# Antibody Fv substitutions against a Mesorhizobium DUF982 domain-containing protein

The target is a DUF982 domain-containing protein from Mesorhizobium.

Target sequence (residues cited without a prefix): MAFAFSHLQSWRAIKMAAFIPITVYLNHKPTVVASIADAGTALQQPWPLMEKPSRLEAIRMIEECLAGHCSLQAAFAAFKAAASEQGLLK

Starting Fv (heavy chain H: and light chain L:, each numbered sequentially): VH: QVQLKESGPGLVAPSQSLSITCTVSGFGLIYNAVSWIRQPPGKGLEWLGVIFSSGRTHYNSAFLSRLSISKDNSKSQVFLKMNSLQTDDTAIYYCVRVRLLPLDVWGAGTTVTVSS VL: DVLMTQTPLSLPVSLGDQASISCRSSQSLVSNDGNTGLEWYLQKPGQSPQLLIYKVSERASGVPDRFSGSGSGTDFTLKINRVEAEDLGLYYCFQTVQSPRTFGGGTKLEIK

Folding the sequences together gives this model.
């Protein structure tokens, strides 16, 4: 249900909106994530818990979003949730 | 080390089906997509399709009616099946790891010749 | 389908020359997240293709800095600053924004 609002007409508006960048800390380095492609690249790095379901879901959602089948907002939210859960934000 | 290895039949008669197995190592199929690319002799590269980490597939529309991609995560294998082969399906067939968008690690390829 | 047009088809060079390869797409390669899905691949004689550049200008791991990519929208260029013997082969551009993903027709970099 979280996708019902965001996948409809707002996709066209979102194409023009800038992403709000977040910083994730991977390998003791701050990495700015400003796009879904950046989020996907970050997910391909070593994470503290590689098989955590939230991380696997973020991978799946970003793949679908890069293939044009999902909301950018939903994919980014899944990434942020996975990163937050593993202490990678801040 | 990330590796992909294609294993195919070599020679196939026209109108028959092609089956190729891609065995991967050094990464898990639940983490990365795998794409299939072919290269006819003396010609360029042609994207056939992809199977995502989720198991969802996308196919090049030119092959949609006769192409199927599947996988077995536990065996680290990706499968290509193509029906109704003709001589112009002769090519080297590659399986390739998709790291998000880029095709970052390629198999060595397997040559398939379609001939009577 | 997005048509990817490469020029030239063949590029004869001497070792140490600069080389420049053009790729033009029939549609914008800017995705809906603002990224540009343009990549470059090299296929050396007798080998599988290998990734050189992704996101227009990002070098893949292990790719020497004499390779650089540039461009935007529909018009892209790969440059090789000082061509070495190991750089010879077929160069392909590739778009990842529209399904089906499509390659350019290739540019053969070869010795004069």
């Amino acid at each position: 249900m979280a996708f019902a609002f965001s996948h409809l007409q707002s996709w066209r508006a979102i194409k023009m909106a800038a992403f709000i960048p977040i910083t994730v800390y991977l390998n003791h380095k701050p990495t700015v994530v400003a796009s879904i492609a950046d989020a996907g690249t970050a997910l391909q790095q070593p994470w503290p818990l590689m098989e955590k379901p939230s991380r696997l879901e973020a991978i799946r959602m970003i793949e679908e979003c890069l293939a044009g089948h999902c909301s950018l907002q939903a994919a980014f939210a899944a990434f942020k949730a996975a990163a937050s859960e593993q202490g990678l934000l801040k | 080390q990330v590796q992909l290895k294609e294993s195919g039949p070599g020679l196939v008669a026209p109108s028959q089906s092609l089956s190729i197995t891609c065995t991967v190592s050094g990464f898990g199929l639940i983490y990365n997509a795998v794409s299939w690319i072919r290269q006819p002799p003396g010609k360029g590269l042609e994207w056939l399709g992809v199977i995502f980490s989720s198991g969802r597939t996308h196919y090049n529309s030119a092959f949609l009616s006769r192409l199927s991609i599947s996988k077995d995560n536990s065996k680290s294998q990706v499968f290509l099946k193509m029906n109704s082969l003709q001589t112009d399906d002769t090519a080297i067939y590659y399986c390739v790891r998709v790291r998000l968008l880029p095709l970052d690690v390629w198999g060595a390829g397997t040559t398939v010749t379609v001939s009577s | 389908d997005v048509l990817m047009t490469q020029t030239p088809l063949s590029l004869p060079v001497s070792l140490g020359d600069q080389a420049s390869i053009s790729c033009r797409s029939s549609q914008s390669l800017v995705s809906n997240d603002g990224n540009t899905g343009l990549e470059w691949y090299l296929q050396k004689p007798g080998q599988s293709p290998q990734l050189l550049i992704y996101k227009v200008s990002e070098r893949a791991s292990g790719v020497p800095d004499r390779f650089s990519g540039s461009g935007s929208g529909t018009d892209f260029t790969l440059k090789i600053n000082r061509v070495e013997a190991e750089d010879l082969g077929l160069y392909y551009c590739f778009q990842t924004v529209q399904s089906p993903r499509t390659f350019g027709g290739g540019t053969k970099l070869e010795i004069k």

All structures and outcomes here are computed predictions, not experimental measurements.

## 1. H:Ile30 and H:Arg56

Judged against the starting design, valine in place of H:Ile30 with leucine in place of H:Arg56 confers greatly diminished predicted binding. Originally, H:Ile30 in CDR-H1 rests on Leu56, and H:Arg56 in CDR-H2 forms a salt bridge with Glu64. The variant has no reliable modelled pose. Valine shortens a hydrophobic contact and leucine cannot pair with a carboxylate, so either may be responsible. Neither is kept.

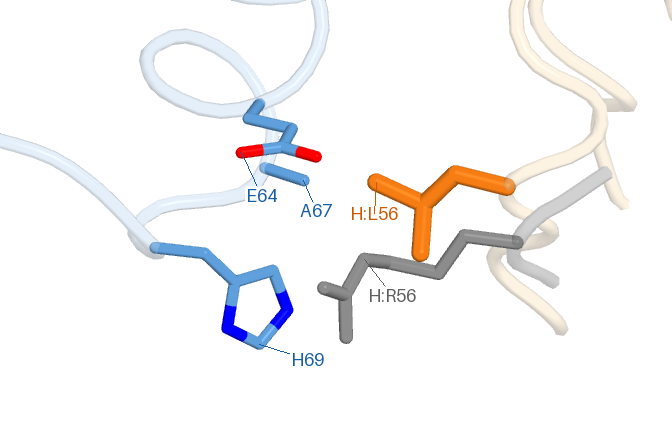
Leucine in place of H:Arg56 near Glu64, Ala67 and His69, with the old side chain gray, the new one orange and target residues blue. In every panel, a dashed line is a polar contact in that particular model; the discussion ignores those that don't recur across predictions.

## 2. H:Tyr31 and H:Ser54

Phenylalanine in place of H:Tyr31 with glutamine in place of H:Ser54 is a large predicted gain for binding. H:Phe31 gives up the tyrosine's hydrogen bond to Glu51 but lies against Met50, Glu51 and Leu56. H:Gln54 retains the serine's contact with Arg60, adding Ile59 and a backbone hydrogen bond to Glu63, while L:Asp33 gains contact with Ile36. Broader packing plausibly explains the gain, though the credit cannot be divided. Both substitutions enter the working design.

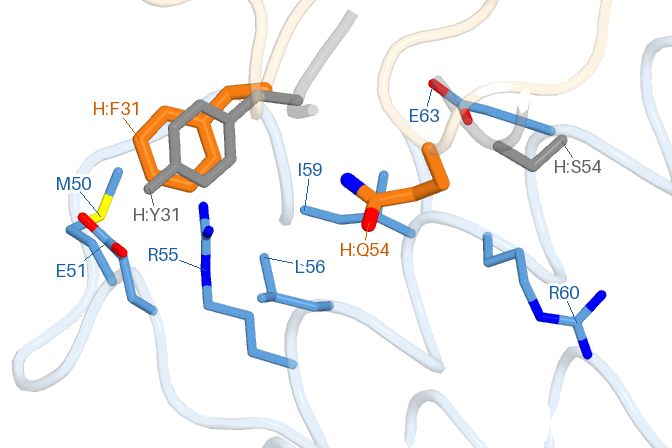
Phenylalanine in place of H:Tyr31 and glutamine in place of H:Ser54, with Met50, Glu51, Leu56, Ile59, Arg60 and Glu63.

## 3. H:Phe52 and L:Asn32

The binder carrying tyrosine in place of H:Phe52 and serine in place of L:Asn32 underperforms the working design in predicted binding. The CDR-H2 ring still meets Glu63 but leaves Ala67, and H:Gln54 loses Ile59. In CDR-L1, L:Ser32 lacks the asparagine's backbone hydrogen bond to Lys15 and finds no stable partner. The added hydroxyl may fit poorly beside the small, nonpolar Ala67. Both substitutions are dropped.

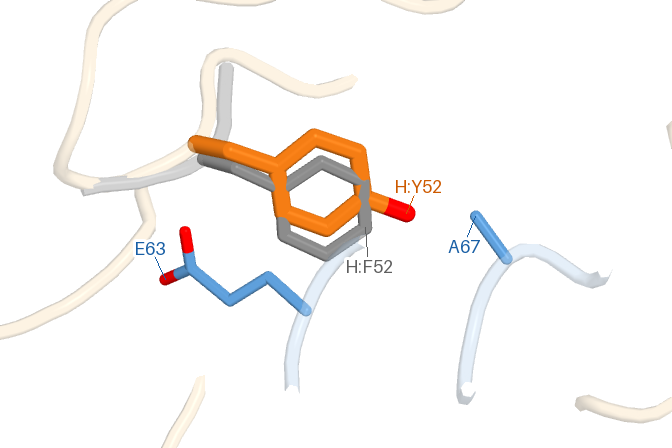
Tyrosine in place of H:Phe52, with Glu63 and Ala67.

## 4. H:Arg56 and H:Leu101

On this prediction, asparagine in place of H:Arg56 with phenylalanine in place of H:Leu101 would make binding weaker. H:Asn56 exchanges the Glu64 salt bridge for a hydrogen bond and no longer reaches His69. In CDR-H3, H:Phe101 keeps Leu66 and adds Ala37, while neighbouring loops mostly gain contacts. These additions may not offset the lost charge pair, or the ring may be too bulky. The working design stands.

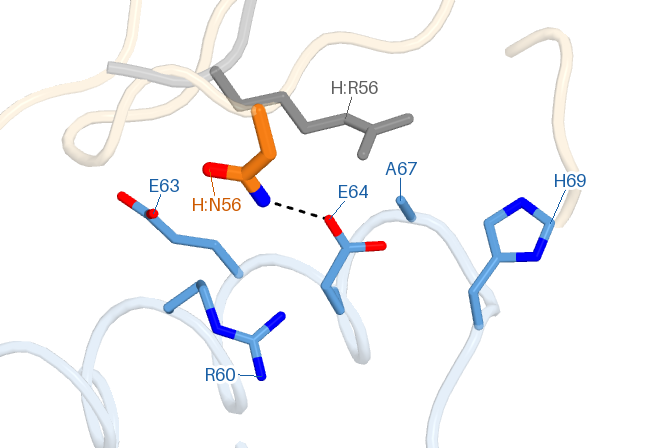
Asparagine in place of H:Arg56, with Glu63, Glu64, Ala67 and His69.

## 5. H:Phe52 and H:Leu100

The binder with histidine in place of both H:Phe52 and H:Leu100 should bind far less avidly than the working design. No dependable pose emerges. H:Leu100 normally covers Ala37, Gly40 and Leu66, and H:Phe52 covers Glu63 and Ala67. These largely nonpolar surfaces probably offer a polar imidazole little in return for shedding its water. Neither histidine is retained.

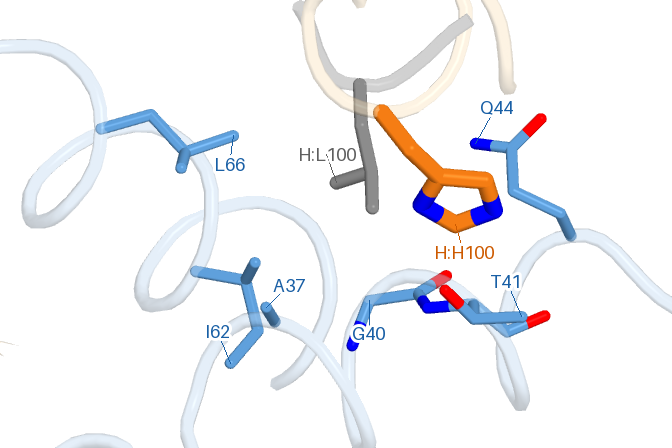
Histidine in place of H:Leu100, overlaid on the earlier pose, with Ala37, Gly40 and Leu66.

## 6. H:Phe52 and H:Gln54

With arginine in place of H:Phe52 and methionine in place of H:Gln54, the target is expected to be bound far worse than by the working design. The model cannot place this variant with confidence. Although arginine could in principle pair with Glu63, it removes the ring lying over Ala67, and methionine removes a polar amide beside Arg60. The pair is discarded.

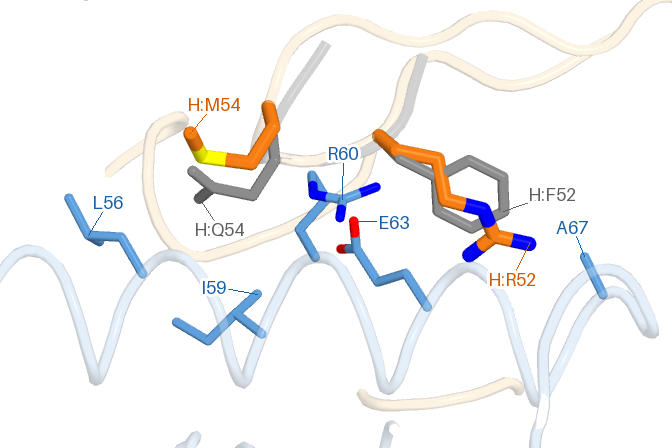
Arginine in place of H:Phe52 and methionine in place of H:Gln54, with Ile59, Arg60, Glu63 and Ala67.

## 7. H:Gln54 and L:Asn32

Judged against the working design, tyrosine in place of H:Gln54 with serine in place of L:Asn32 confers essentially no change in predicted binding. H:Tyr54 trades Ile59 and the backbone bond to Glu63 for packing along Arg60, Glu63 and Glu64, with a hydrogen bond to Glu64. H:Arg56 loses its packing there, and L:Ser32 leaves Lys15 to graze Leu72. Gains and losses appear to cancel, and neither substitution is kept.

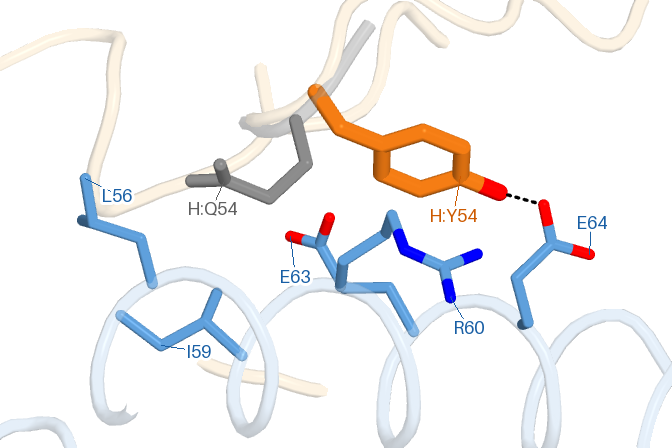
Tyrosine in place of H:Gln54, with Arg60, Glu63 and Glu64.

## 8. H:Phe31

Threonine in place of H:Phe31 is a predicted loss for binding. Where the ring sits against Met50, Glu51 and Leu56, threonine only brushes Gln44, Arg55, Leu56 and Ile59. This single substitution suggests that the site needs a large nonpolar surface. Phenylalanine stays.

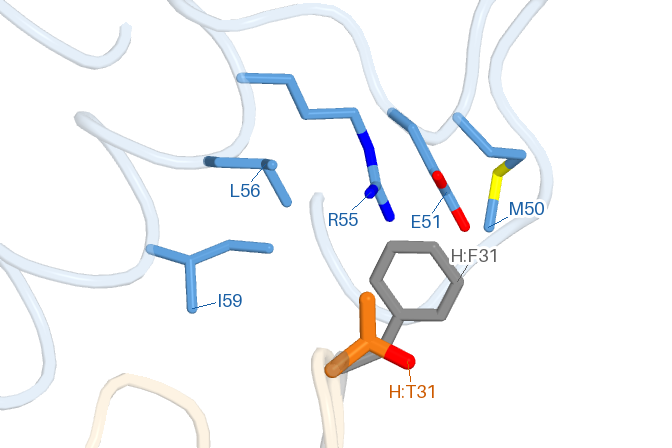
Threonine in place of H:Phe31, with Met50, Glu51, Arg55, Leu56 and Ile59.

## 9. L:Asn32

The binder carrying isoleucine in place of L:Asn32 roughly matches the working design in predicted binding. Hydrophobic contact with Leu72 replaces the backbone hydrogen bond to Lys15. Together with step 7, this suggests a tolerant position and points to H:Tyr52 as the likelier liability in step 3. Asparagine is retained.

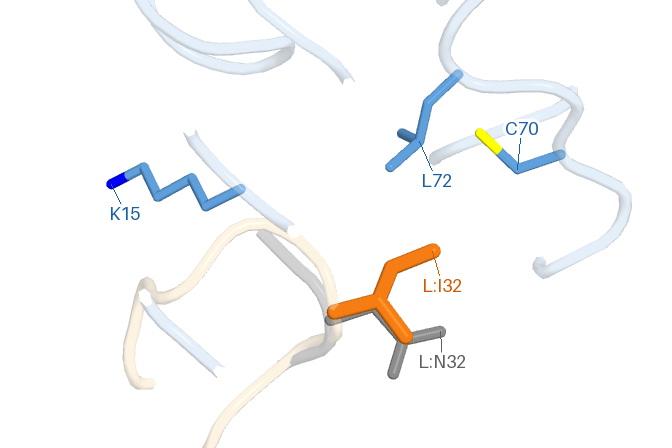
Isoleucine in place of L:Asn32, with Lys15 and Leu72.

## 10. H:Leu100 and L:Asp33

On this prediction, asparagine in place of H:Leu100 with tyrosine in place of L:Asp33 would make binding much weaker. The variant yields no trustworthy pose. L:Asp33 normally sits against Ser35 and Ile36 and hydrogen-bonds to the backbone of Ile36 and Ala37. These residues begin a helix, where exposed amide groups suit a small carboxylate. Tyrosine probably cannot cap the helix, and asparagine brings polarity to the leucine's nonpolar patch. Both are dropped.

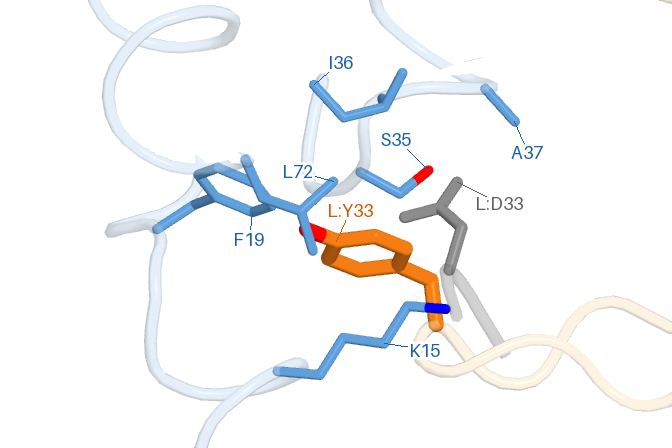
Tyrosine in place of L:Asp33, overlaid on the earlier pose, with Ser35, Ile36 and Ala37.

## 11. H:Phe31 and L:Gly34

The binder with isoleucine in place of H:Phe31 and aspartate in place of L:Gly34 should bind far less avidly than the working design. H:Ile31 abandons Met50, Glu51 and Leu56 for Ile59, which H:Gln54 loses. L:Asp34 forms a salt bridge with Lys15, which glycine scarcely reaches. Hydrophobicity alone seems insufficient at H:31, although losing glycine's flexibility may also strain CDR-L1. Neither is kept.

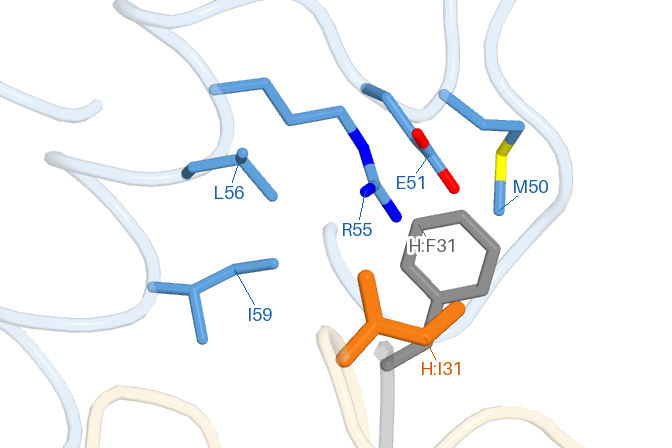
Isoleucine in place of H:Phe31, with Met50, Glu51, Leu56 and Ile59.

## 12. H:Gly28

With lysine in place of H:Gly28, the target is expected to be bound better than by the working design. Glycine has no consistent target contact, whereas lysine reaches from CDR-H1 to form a salt bridge with the loop residue Glu51. H:Phe52 gains Glu64, while H:Gln54 loses Ile59 and its backbone bond to Glu63. The new charge pair probably outweighs those losses. H:Lys28 joins the working design.

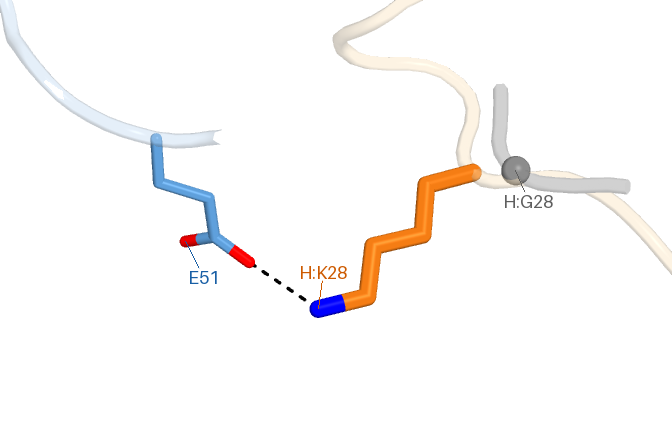
Lysine in place of H:Gly28, with Glu51.

## 13. H:Gln54

Judged against the working design, methionine in place of H:Gln54 confers diminished predicted binding. Methionine keeps Arg60 and adds Leu56, while H:Phe52 loses Glu64. The contacts do not clearly explain the decline. Since glutamine and tyrosine are both accommodated, this charged surface may prefer a side chain with a polar tip. Glutamine stays.

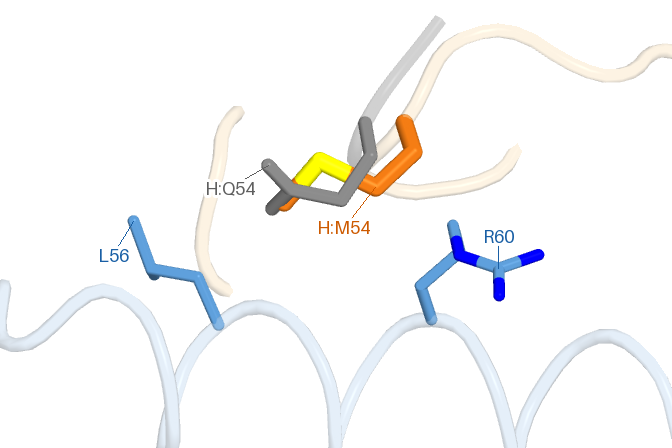
Methionine in place of H:Gln54, with Leu56 and Arg60.

## 14. H:His58 and L:Ser99

Tyrosine in place of H:His58 with isoleucine in place of L:Ser99 is a predicted gain for binding. Histidine contacts only His69, whereas H:Tyr58 spans Glu64, Ala67 and His69 and hydrogen-bonds to Glu64. In CDR-L3, L:Ile99 reaches Ala67 from a previously unengaged position. L:Arg101 gains a hydrogen bond to the Leu66 backbone and H:Ile30 regains Leu56, though H:Phe52 loses Glu64. Fuller burial of the helix end around Ala67 may explain the pair's benefit. Both are carried forward.

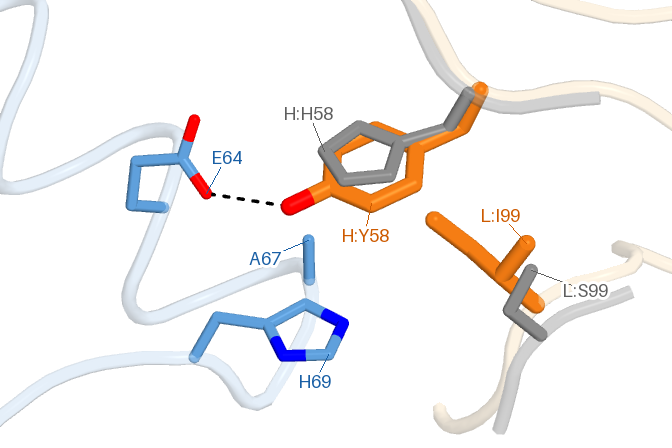
Tyrosine in place of H:His58 and isoleucine in place of L:Ser99, with Glu64, Ala67 and His69.

## 15. H:Ser53 and H:Leu101

The binder carrying lysine in place of H:Ser53 and valine in place of H:Leu101 falls far short of the working design in predicted binding. Its pose is unresolved. H:Ser53 normally hydrogen-bonds to Glu63 through both backbone and side chain, an arrangement that may leave no room for lysine despite its complementary charge. Valine also shortens the side chain facing Leu66. Both are rejected.

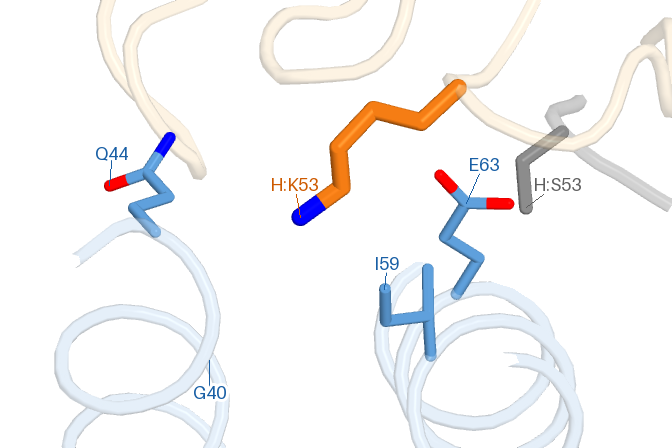
Lysine in place of H:Ser53, with Gln44, Ile59 and Glu63.

## 16. H:Gln54 and H:Leu100

On this prediction, lysine in place of H:Gln54 with glutamine in place of H:Leu100 would make binding much weaker. H:Lys54 still meets Arg60, and H:Gln100 still meets Gly40 and Leu66, but the chemistry now sets like charges together and an amide on a nonpolar patch. Either mismatch could be costly. H:Ile30 also loses Leu56, and H:Asn32 loses its hydrogen bond to Gln44. The working design is unchanged.

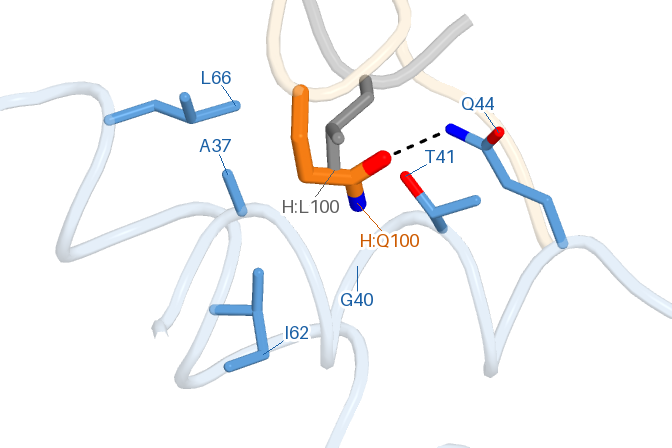
Glutamine in place of H:Leu100, with Ala37, Gly40 and Leu66.

## 17. H:Ser53

The binder with methionine in place of H:Ser53 should bind less avidly than the working design. Methionine contacts Gln44, Ile59 and Glu63 and keeps the backbone bond to Glu63, but loses the hydroxyl's bond. Its bulk appears to displace CDR-H1: H:Phe31 gains Gln44 and Gln45, H:Ile30 loses Glu51 and Leu56, and the H:Lys28 salt bridge breaks. Serine stays.

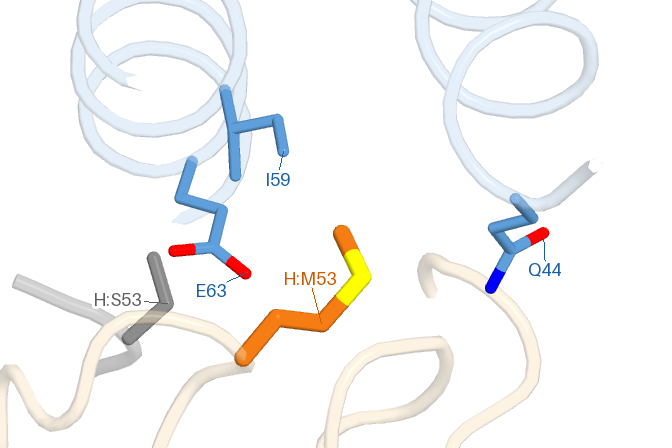
Methionine in place of H:Ser53, with Gln44, Ile59 and Glu63.

## 18. H:Leu101

With threonine in place of H:Leu101, the target is expected to be bound about as well as by the working design. Threonine preserves the Leu66 contact, although H:Tyr58 loses Ala67. Tolerance of a residue shaped like valine suggests that H:Lys53 was the main liability in step 15. Leucine is retained.

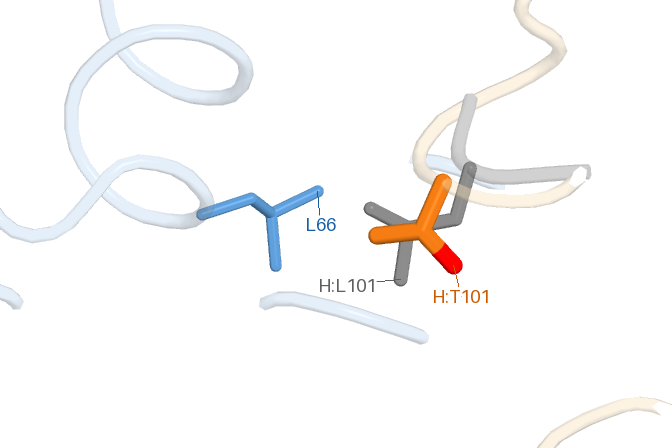
Threonine in place of H:Leu101, with Leu66.

## Final design and target preferences

The best design is the one from step 14, carrying H:Lys28, H:Phe31, H:Gln54, H:Tyr58 and L:Ile99. It has a confidently modelled interface and far better predicted binding than the starting design.

Final sequence: VH: QVQLKESGPGLVAPSQSLSITCTVSGFKLIFNAVSWIRQPPGKGLEWLGVIFSQGRTYYNSAFLSRLSISKDNSKSQVFLKMNSLQTDDTAIYYCVRVRLLPLDVWGAGTTVTVSS VL: DVLMTQTPLSLPVSLGDQASISCRSSQSLVSNDGNTGLEWYLQKPGQSPQLLIYKVSERASGVPDRFSGSGSGTDFTLKINRVEAEDLGLYYCFQTVQIPRTFGGGTKLEIK

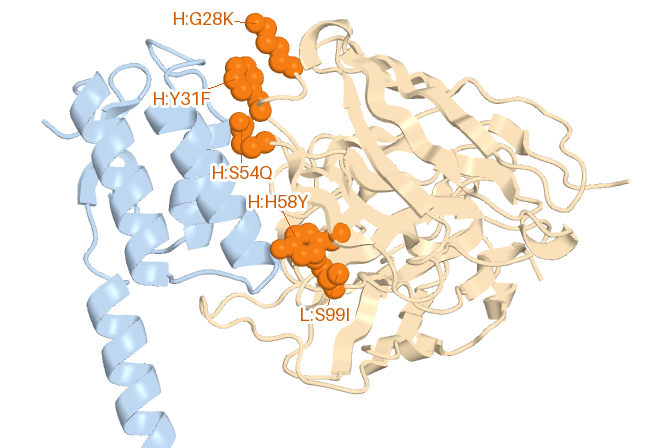
The final complex, with the target pale blue, the binder pale orange and side chains that differ from the start as orange spheres.

The predictions favor nonpolar cover at three sites: phenylalanine at H:31 against Met50 and Leu56, leucine at H:100 over Gly40 and Leu66, and H:Phe52, H:Tyr58 and L:Ile99 around Ala67. Around these sites, they favor positive charges at H:28 for Glu51 and H:56 for Glu64, a small hydroxyl at H:53 for Glu63, a neutral polar tip at H:54 beside Arg60, and aspartate at L:33 against the backbone of Ile36 and Ala37. L:32 and H:101 appear more tolerant.

The predictions disfavor smaller, branched residues at H:31, bulk at H:53 and methionine at H:54. On evidence from paired substitutions only, they also argue against polar residues at H:52 or H:100, lysine at H:54, and removing H:Arg56 or L:Asp33. Added contacts or salt bridges are not expected to help when they come at the expense of these interactions.